# Designing a minibinder against CtsR

A polar protein surface is awkward to bind: every hydrogen bond a binder offers replaces one that water already makes, and every charge it buries needs a partner. The site considered here, on the transcriptional regulator CtsR from Bacilli, poses that problem across helices and loops that mix charged, polar and nonpolar side chains.

Target sequence: MHNMSDIIEQYLKQLLEEAQDDVVVIKRAHIAEKFDCVPSQLNYVIKTRFTNEHGYQIESKRGGGGYIRITKIESNNKAAFIEHLMELTGKQISQQNAERIIEGLHQNELINEREKKIILGTIHRDVLMIDVPYRDYIRANILQNVLNIIHYN

Starting minibinder, 76 residues: QILILIVAFLRAGSLSAPYLAAARRIVKAMLKNRSENDDDDDDDDDEADAMLAELLDELDDAIDDEDDEEEARRRR

Modelled complex:
Amino acid sequence: MHNMSDIIEQYLKQLLEEAQDDVVVIKRAHIAEKFDCVPSQLNYVIKTRFTNEHGYQIESKRGGGGYIRITKIESNNKAAFIEHLMELTGKQISQQNAERIIEGLHQNELINEREKKIILGTIHRDVLMIDVPYRDYIRANILQNVLNIIHYN
Amino acid sequence: QILILIVAFLRAGSLSAPYLAAARRIVKAMLKNRSENDDDDDDDDDEADAMLAELLDELDDAIDDEDDEEEARRRR
Repeated sequence: MHNMSDIIEQYLKQLLEEAQDDVVVIKRAHIAEKFDCVPSQLNYVIKTRFTNEHGYQIESKRGGGGYIRITKIESNNKAAFIEHLMELTGKQISQQNAERIIEGLHQNELINEREKKIILGTIHRDVLMIDVPYRDYIRANILQNVLNIIHYN
Repeated sequence: QILILIVAFLRAGSLSAPYLAAARRIVKAMLKNRSENDDDDDDDDDEADAMLAELLDELDDAIDDEDDEEEARRRR
């Protein structure tokens, strides 16, 4: 049904859900053989589907026995995940990066679809009618406050 | 350059099923050939590889959509 990246993504997410410690270590060659795909397609999947903003930490070993370690930040450790998002948000954030943070909140079920749309609307450049860099500072302040609110609820 | 033509025709919706399959084979071969030629390290930072992988996914999607439409027509 879906493209190769969707198939690989679904498989890796299934492995993570079955893992006791929310960690999966995979070899590029194994995935390439399993799905009859090019090994660099796996790199693409990791780069686009398993981002920090979506709640994943990636560790890869180059050379010799190349591997990729994927760690899922569990939603039952809400405080750690929110603190991670606050670090990514920083003191200034672009609209594109803020959208990634908000999508990560939604994918980890910390906000629903309506809340996601509302927050996205409030941080939009068309609403924050001030020039950069001040717009990025204000956006970060708004998102930090949103994350703080989610943290206590 | 053939990649530019593939992208243009794919996004315009102008590729029929045989051309979609041929384009997919060409793009996959290009991506595979680049991976083999860049052996000293993992090839995780090459934007050209990312572009080819994205195009391959778009071709997969287009092929899958066409197959779904053909199957629906056949089952009536």

Nothing here is measured: the structures are computed, and each mutation's effect is judged from how a predictive model rates the interface. The starting design has no reliably predicted position on CtsR. Each mutant is made from the best design so far and compared with it.

## The helical face and the target's N-terminus

Changing the binder's aspartate 38 to lysine, alanine 53 to isoleucine and glutamate 54 to arginine gives a better predicted binder. A defined complex appears, with Ile53, in the binder's third helix, resting against the target's Ser40, Gln41 and Tyr44. Binder Arg54 only grazes that tyrosine, and Lys38, in a loop, has no consistent partner. The larger nonpolar surface of isoleucine is a plausible anchor, though the mutations are not tested separately. All three are carried forward.

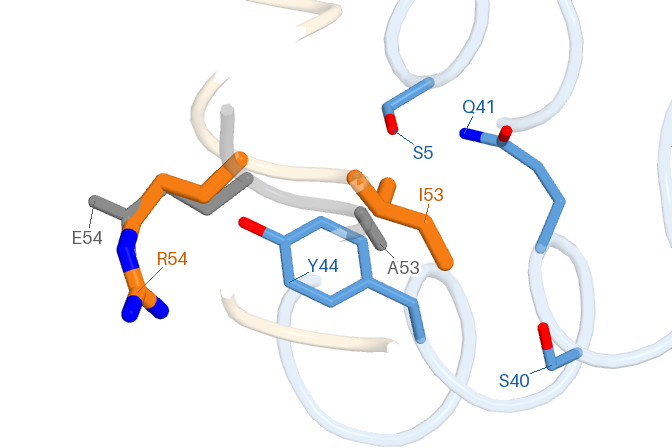
Alanine 53 to isoleucine and glutamate 54 to arginine near target Ser40, Gln41 and Tyr44, with old side chains gray, new ones orange and target residues blue. In every panel, a dashed line is a polar contact in that particular model; the text counts only contacts that most of the models share.

With serine 35 to lysine and arginine 54 to tryptophan, predicted binding is weaker. Binder Ser35, in the second helix, had lain against target Val38, and Arg54 at the edge of Tyr44; now the binder cannot be placed with confidence. Either larger side chain could be responsible, and neither is kept.

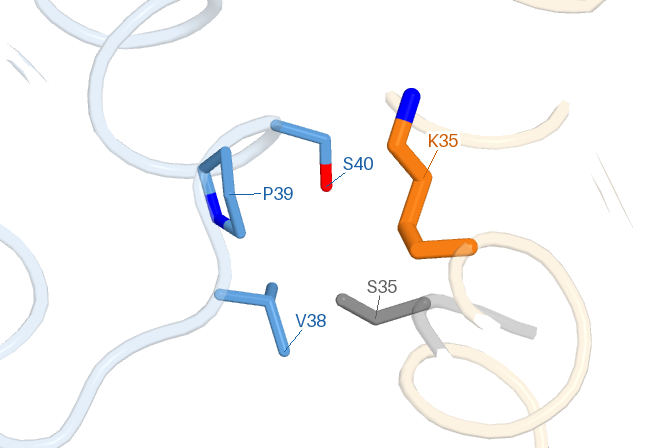
Serine 35 to lysine, beside target Val38, Pro39 and Ser40.

Aspartate 61 to isoleucine, on its own, is predicted to be harmful. The binder's aspartate, in the third helix, hydrogen-bonds to target Asn3 while sitting near the like charge of target Asp6. Isoleucine removes that repulsion but cannot make the bond, and the complex becomes uncertain. In this design the bond seems to be worth more than the repulsion costs, and Asp61 stays.

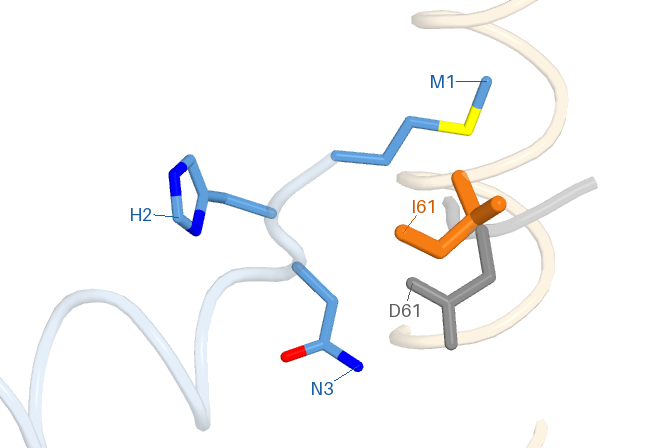
Aspartate 61 to isoleucine, near target Met1, His2 and Asn3.

Arginine 54 to glutamate leaves computed binding about level. The glutamate lies against target Tyr44, which the arginine only brushed. Since reversing the charge makes so little difference, the earlier gain probably owes more to binder Ile53 or Lys38. Arg54 remains.

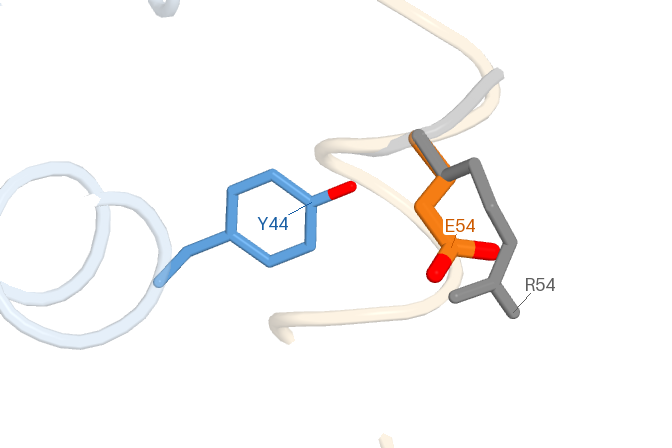
Arginine 54 to glutamate, next to target Tyr44.

Serine 35 to aspartate is predicted to be harmless, but no improvement. The new side chain keeps the contact with target Val38 and hydrogen-bonds to the side chain and backbone of target Ser40. Binder Lys28 gains a bond to the backbone of target Asp36, and binder Asp57 to target Ser5 and Gln41, while binder Asp49 loses its bond to Ser40. The new bonds may do little more than repay that loss and the cost of displacing water. The serine is retained.

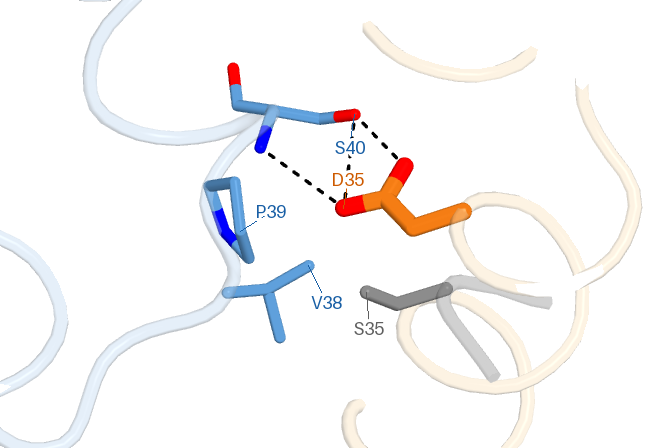
Serine 35 to aspartate, with target Val38, Pro39 and Ser40.

Predicted affinity rises with lysine 28 to phenylalanine and aspartate 64 to glutamine. In the binder's second helix, Lys28 scarcely reached target Asp36, whereas Phe28 settles against target Cys37, whose sulfur is a suitable neighbor for an aromatic ring. In the third helix, Gln64 trades a hydrogen bond to the backbone of target His2 for simple contact with that residue. Binder Asp60 also gains a bond to the backbone of target Met4, and Asp61 closes on target Asn3. The credit cannot be divided, and both mutations join the best design so far.

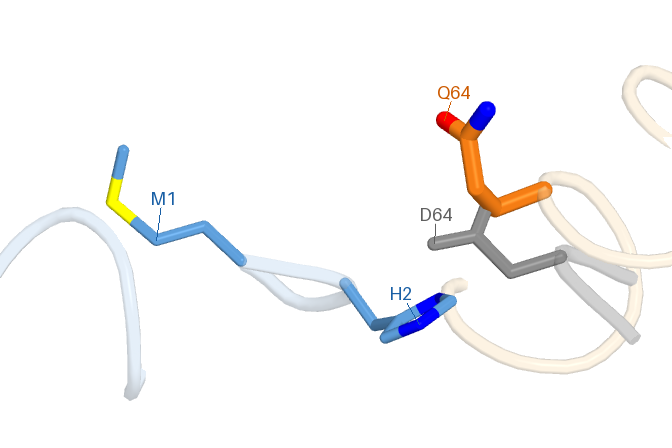
Aspartate 64 to glutamine, by target Met1 and His2.

Combining aspartate 43 to glutamate, aspartate 57 to asparagine, aspartate 60 to glutamate and aspartate 61 to isoleucine has little effect on predicted binding. Binder Asn57 and Glu60 preserve the hydrogen bonds to target Ser5 and the Met4 backbone. In the binder's loop, residue 43 leaves target Arg62 and only skims target Asn43. Ile61 gives up the bond to target Asn3 but spreads along target Met1, His2 and Asn3, and further contacts form, including binder Leu31 with target Gln41. These may compensate, so the cost of Ile61 seems to depend on its surroundings. The set is not adopted.

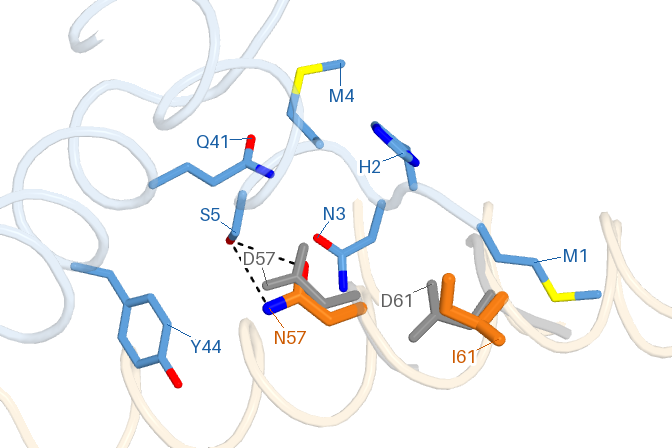
Aspartate 57 to asparagine and aspartate 61 to isoleucine, with target Met1 through Ser5, Gln41 and Tyr44.

## Around the target's Tyr44 and Cys37

Computed binding holds steady for alanine 50 to leucine. Both side chains, in the binder's third helix, touch target Tyr44, and the extra bulk finds no new partner. The alanine stays in place.

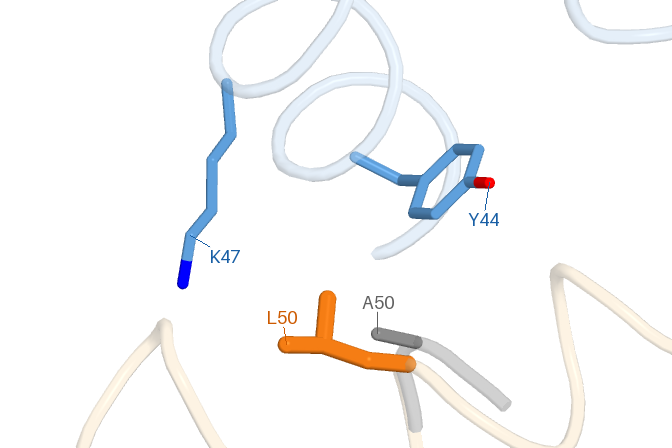
Alanine 50 to leucine, near target Tyr44 and Lys47.

The mutant carrying isoleucine 53 to tyrosine and aspartate 60 to tyrosine is a much poorer predicted binder. Binder Ile53 had fitted against target Ser40, Gln41 and Tyr44, and Asp60 had touched target Asn3 and bonded to the Met4 backbone. With the two rings, no dependable arrangement is found. Crowding at 53, loss of the backbone bond at 60, or both could explain it, and the pair is dropped.

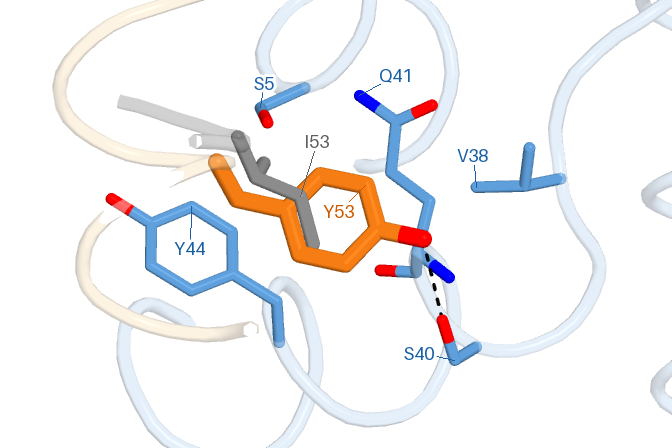
Isoleucine 53 to tyrosine, among target Ser5, Val38, Ser40, Gln41 and Tyr44.

Computed binding goes down with phenylalanine 28 to leucine and arginine 54 to proline. Binder Leu28 loses the ring's contact with target Cys37 and makes only glancing contact with Val38. Pro54 does lie against target Tyr44, but binder Ala50 parts from that tyrosine and Ile53 from target Ser40. Proline lacks the backbone NH that a helix needs, so it may distort this stretch, although the smaller residue at 28 could also contribute. Neither is carried forward.

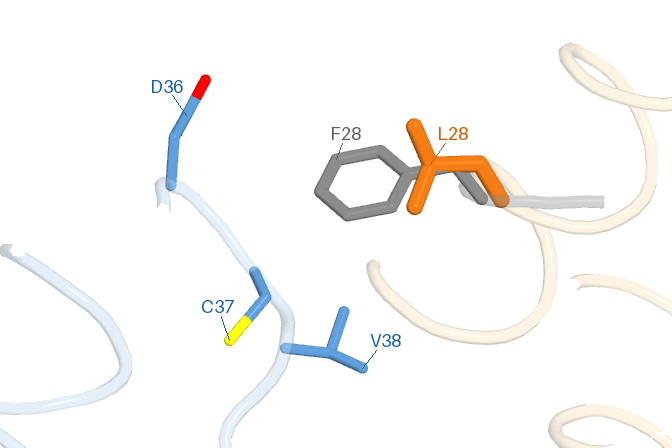
Phenylalanine 28 to leucine, alongside target Asp36, Cys37 and Val38.

## The binder's acidic loop and its neighbors

Aspartate 45 to leucine is predicted to be helpful. The aspartate, in the loop between the binder's second and third helices, had no regular contact; leucine lies against target Asn43, Tyr44 and Lys47. The loop also gains hydrogen bonds, from binder Asp41 to target Arg28 and the Gly63 backbone, and from the backbone of binder Asp42 to target Asn43. A nonpolar side chain next to the tyrosine ring probably pins the loop where its polar groups can pair up. This single mutation is kept.

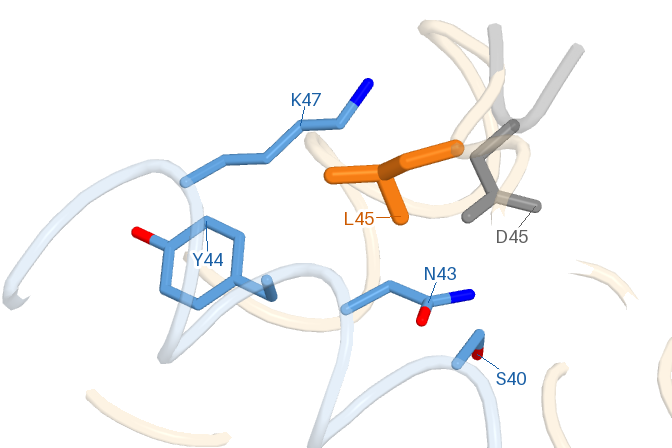
Aspartate 45 to leucine, with target Ser40, Asn43, Tyr44 and Lys47.

Predicted affinity falls steeply with leucine 31 to tryptophan, aspartate 43 to valine, aspartate 57 to alanine and aspartate 61 to asparagine. Binder Leu31 had touched target Val38, and Asp43 had formed salt bridges with target Arg28 and Arg62 and a hydrogen bond to target Ser60. Binder Asp57 had bonded to target Ser5 and Gln41, and Asp61 to target Asn3. The mutant has no trustworthy placement. Valine and alanine cannot replace those polar interactions, and tryptophan may be too large, but no single cause is isolated. All four are discarded.

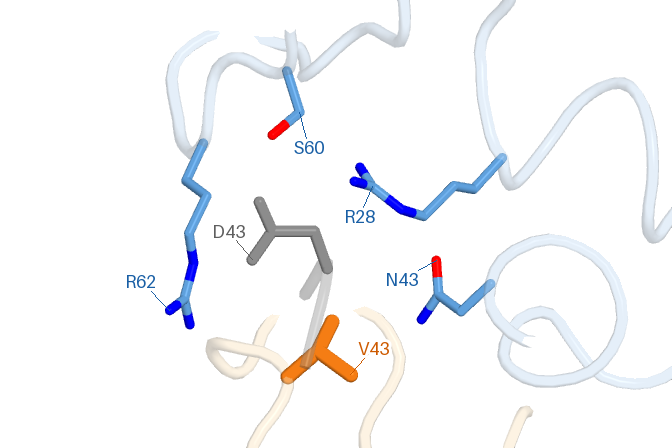
Aspartate 43 to valine, overlaid on the earlier design's pose, with target Arg28, Asn43, Ser60 and Arg62.

Alanine 50 to isoleucine with aspartate 67 to glutamate makes predicted binding stronger. The mutated residues do not themselves explain this: binder Ile50 touches target Tyr44 only lightly, less than alanine did, and residue 67 has no lasting contact before or after. Instead the interface shifts. Binder Arg54 now hydrogen-bonds to Tyr44, Leu45 reaches target Ser40, and Leu31 meets target Gln41. Binder Ser35 leaves target Val38, Asp43 loses its salt bridge to target Arg62, and the Asp44 backbone releases target Asn43. Both mutations pass into the best design so far.

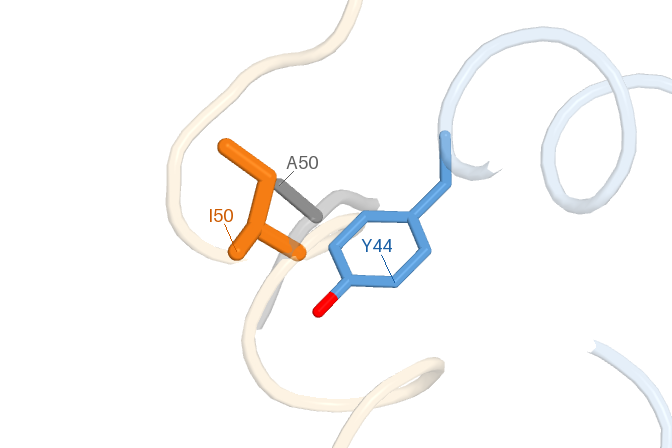
Alanine 50 to isoleucine, beside target Tyr44.

Together, arginine 54 to lysine and aspartate 57 to asparagine are predicted to be neutral. Binder Lys54 still lies on target Tyr44 but loses the hydrogen bond, while Asn57 reproduces the aspartate's contacts with target Asn3 and Ser5. Binder Lys32 picks up target Val38. Position 57 appears to need hydrogen bonding more than charge. The design is left as it is.

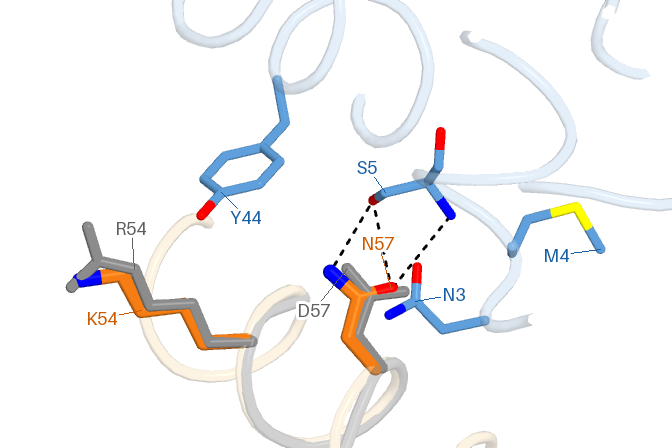
Aspartate 57 to asparagine and arginine 54 to lysine, with target Asn3, Met4, Ser5 and Tyr44.

Computed binding goes up with tyrosine 19 to glutamate, aspartate 42 to serine, aspartate 43 to glutamate and arginine 76 to glutamine. Binder Glu43 keeps the salt bridge to target Arg28 and the hydrogen bond to target Ser60, and its longer side chain now also lies along the arginine. Binder Ser42 retains the backbone bond to target Asn43 but gives up a salt bridge to target Arg62. Binder residues 19 and 76 make no steady contact in either form. The closer fit at 43 is a plausible cause, though it is not isolated, and all four are kept.

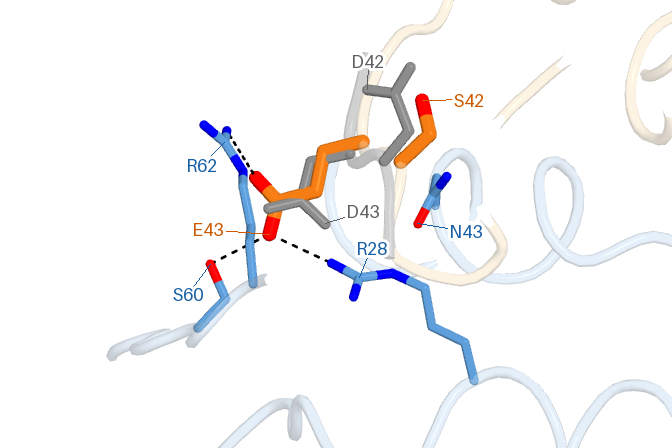
Aspartate 43 to glutamate and aspartate 42 to serine, near target Arg28, Asn43, Ser60 and Arg62.

## The target's N-terminal residues

Aspartate 61 to isoleucine paired with aspartate 65 to glutamate yields a poorer predicted binder. Binder Ile61 again covers target Met1, His2 and Asn3 at the expense of the hydrogen bond to Asn3. Binder Glu65 reaches Met1 where the aspartate had no settled partner, while Arg54 loses its packing against target Tyr44. The added contact at the chain end apparently fails to offset these losses, and both aspartates are retained.

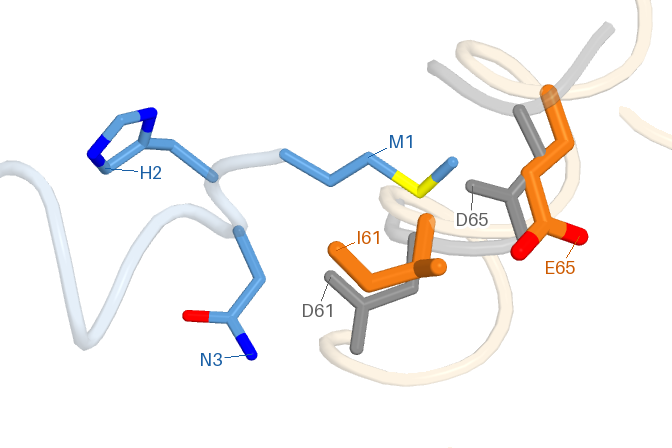
Aspartate 61 to isoleucine and aspartate 65 to glutamate, by target Met1, His2 and Asn3.

## What the CtsR surface asks for

The best design overall is the mutant that introduces Glu19, Ser42, Glu43 and Gln76 into the binder. It is a far better predicted binder than the start, with a confidently modelled interface.

Final sequence: QILILIVAFLRAGSLSAPELAAARRIVFAMLKNRSENKDDDSEDLDEADIMLIRLLDELDDAIQDEEDEEEARRRQ

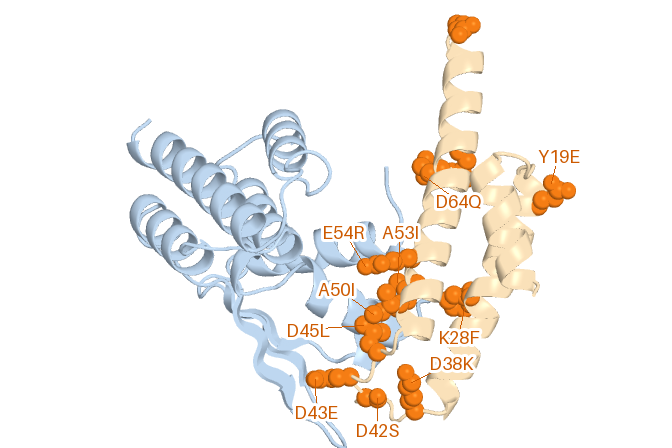
The final complex, with CtsR pale blue, the binder pale orange and side chains that differ from the start as orange spheres.

The predictions favor medium-sized nonpolar side chains around the target's Ser40, Gln41 and Tyr44, supplied by binder Leu45, Ile50 and Ile53. Leu45 has the clearest support, as the only gain traced to a single mutation. Binder Phe28 and Leu31 extend this cover to target Cys37 and Val38. Binder position 54 accepts arginine, lysine or glutamate against Tyr44.

On either side, they favor well-placed polar groups. An acid at binder position 43 pairs with target Arg28 and Ser60, supported by bonds from binder Asp41 to the target's Gly63 backbone and from the Ser42 backbone to target Asn43. Along target Asn3, Met4 and Ser5, binder position 57 takes aspartate or asparagine, position 60 takes aspartate or glutamate, and position 61 does best as aspartate despite the nearby target Asp6.

The main thing to avoid is isoleucine at binder position 61, which never improves predicted binding in any combination tried. Large aromatics at 31, 53, 54 or 60, lysine at 35, leucine at 28, proline at 54, and nonpolar residues at 43 or 57 are also suspect, although each appears only alongside other mutations.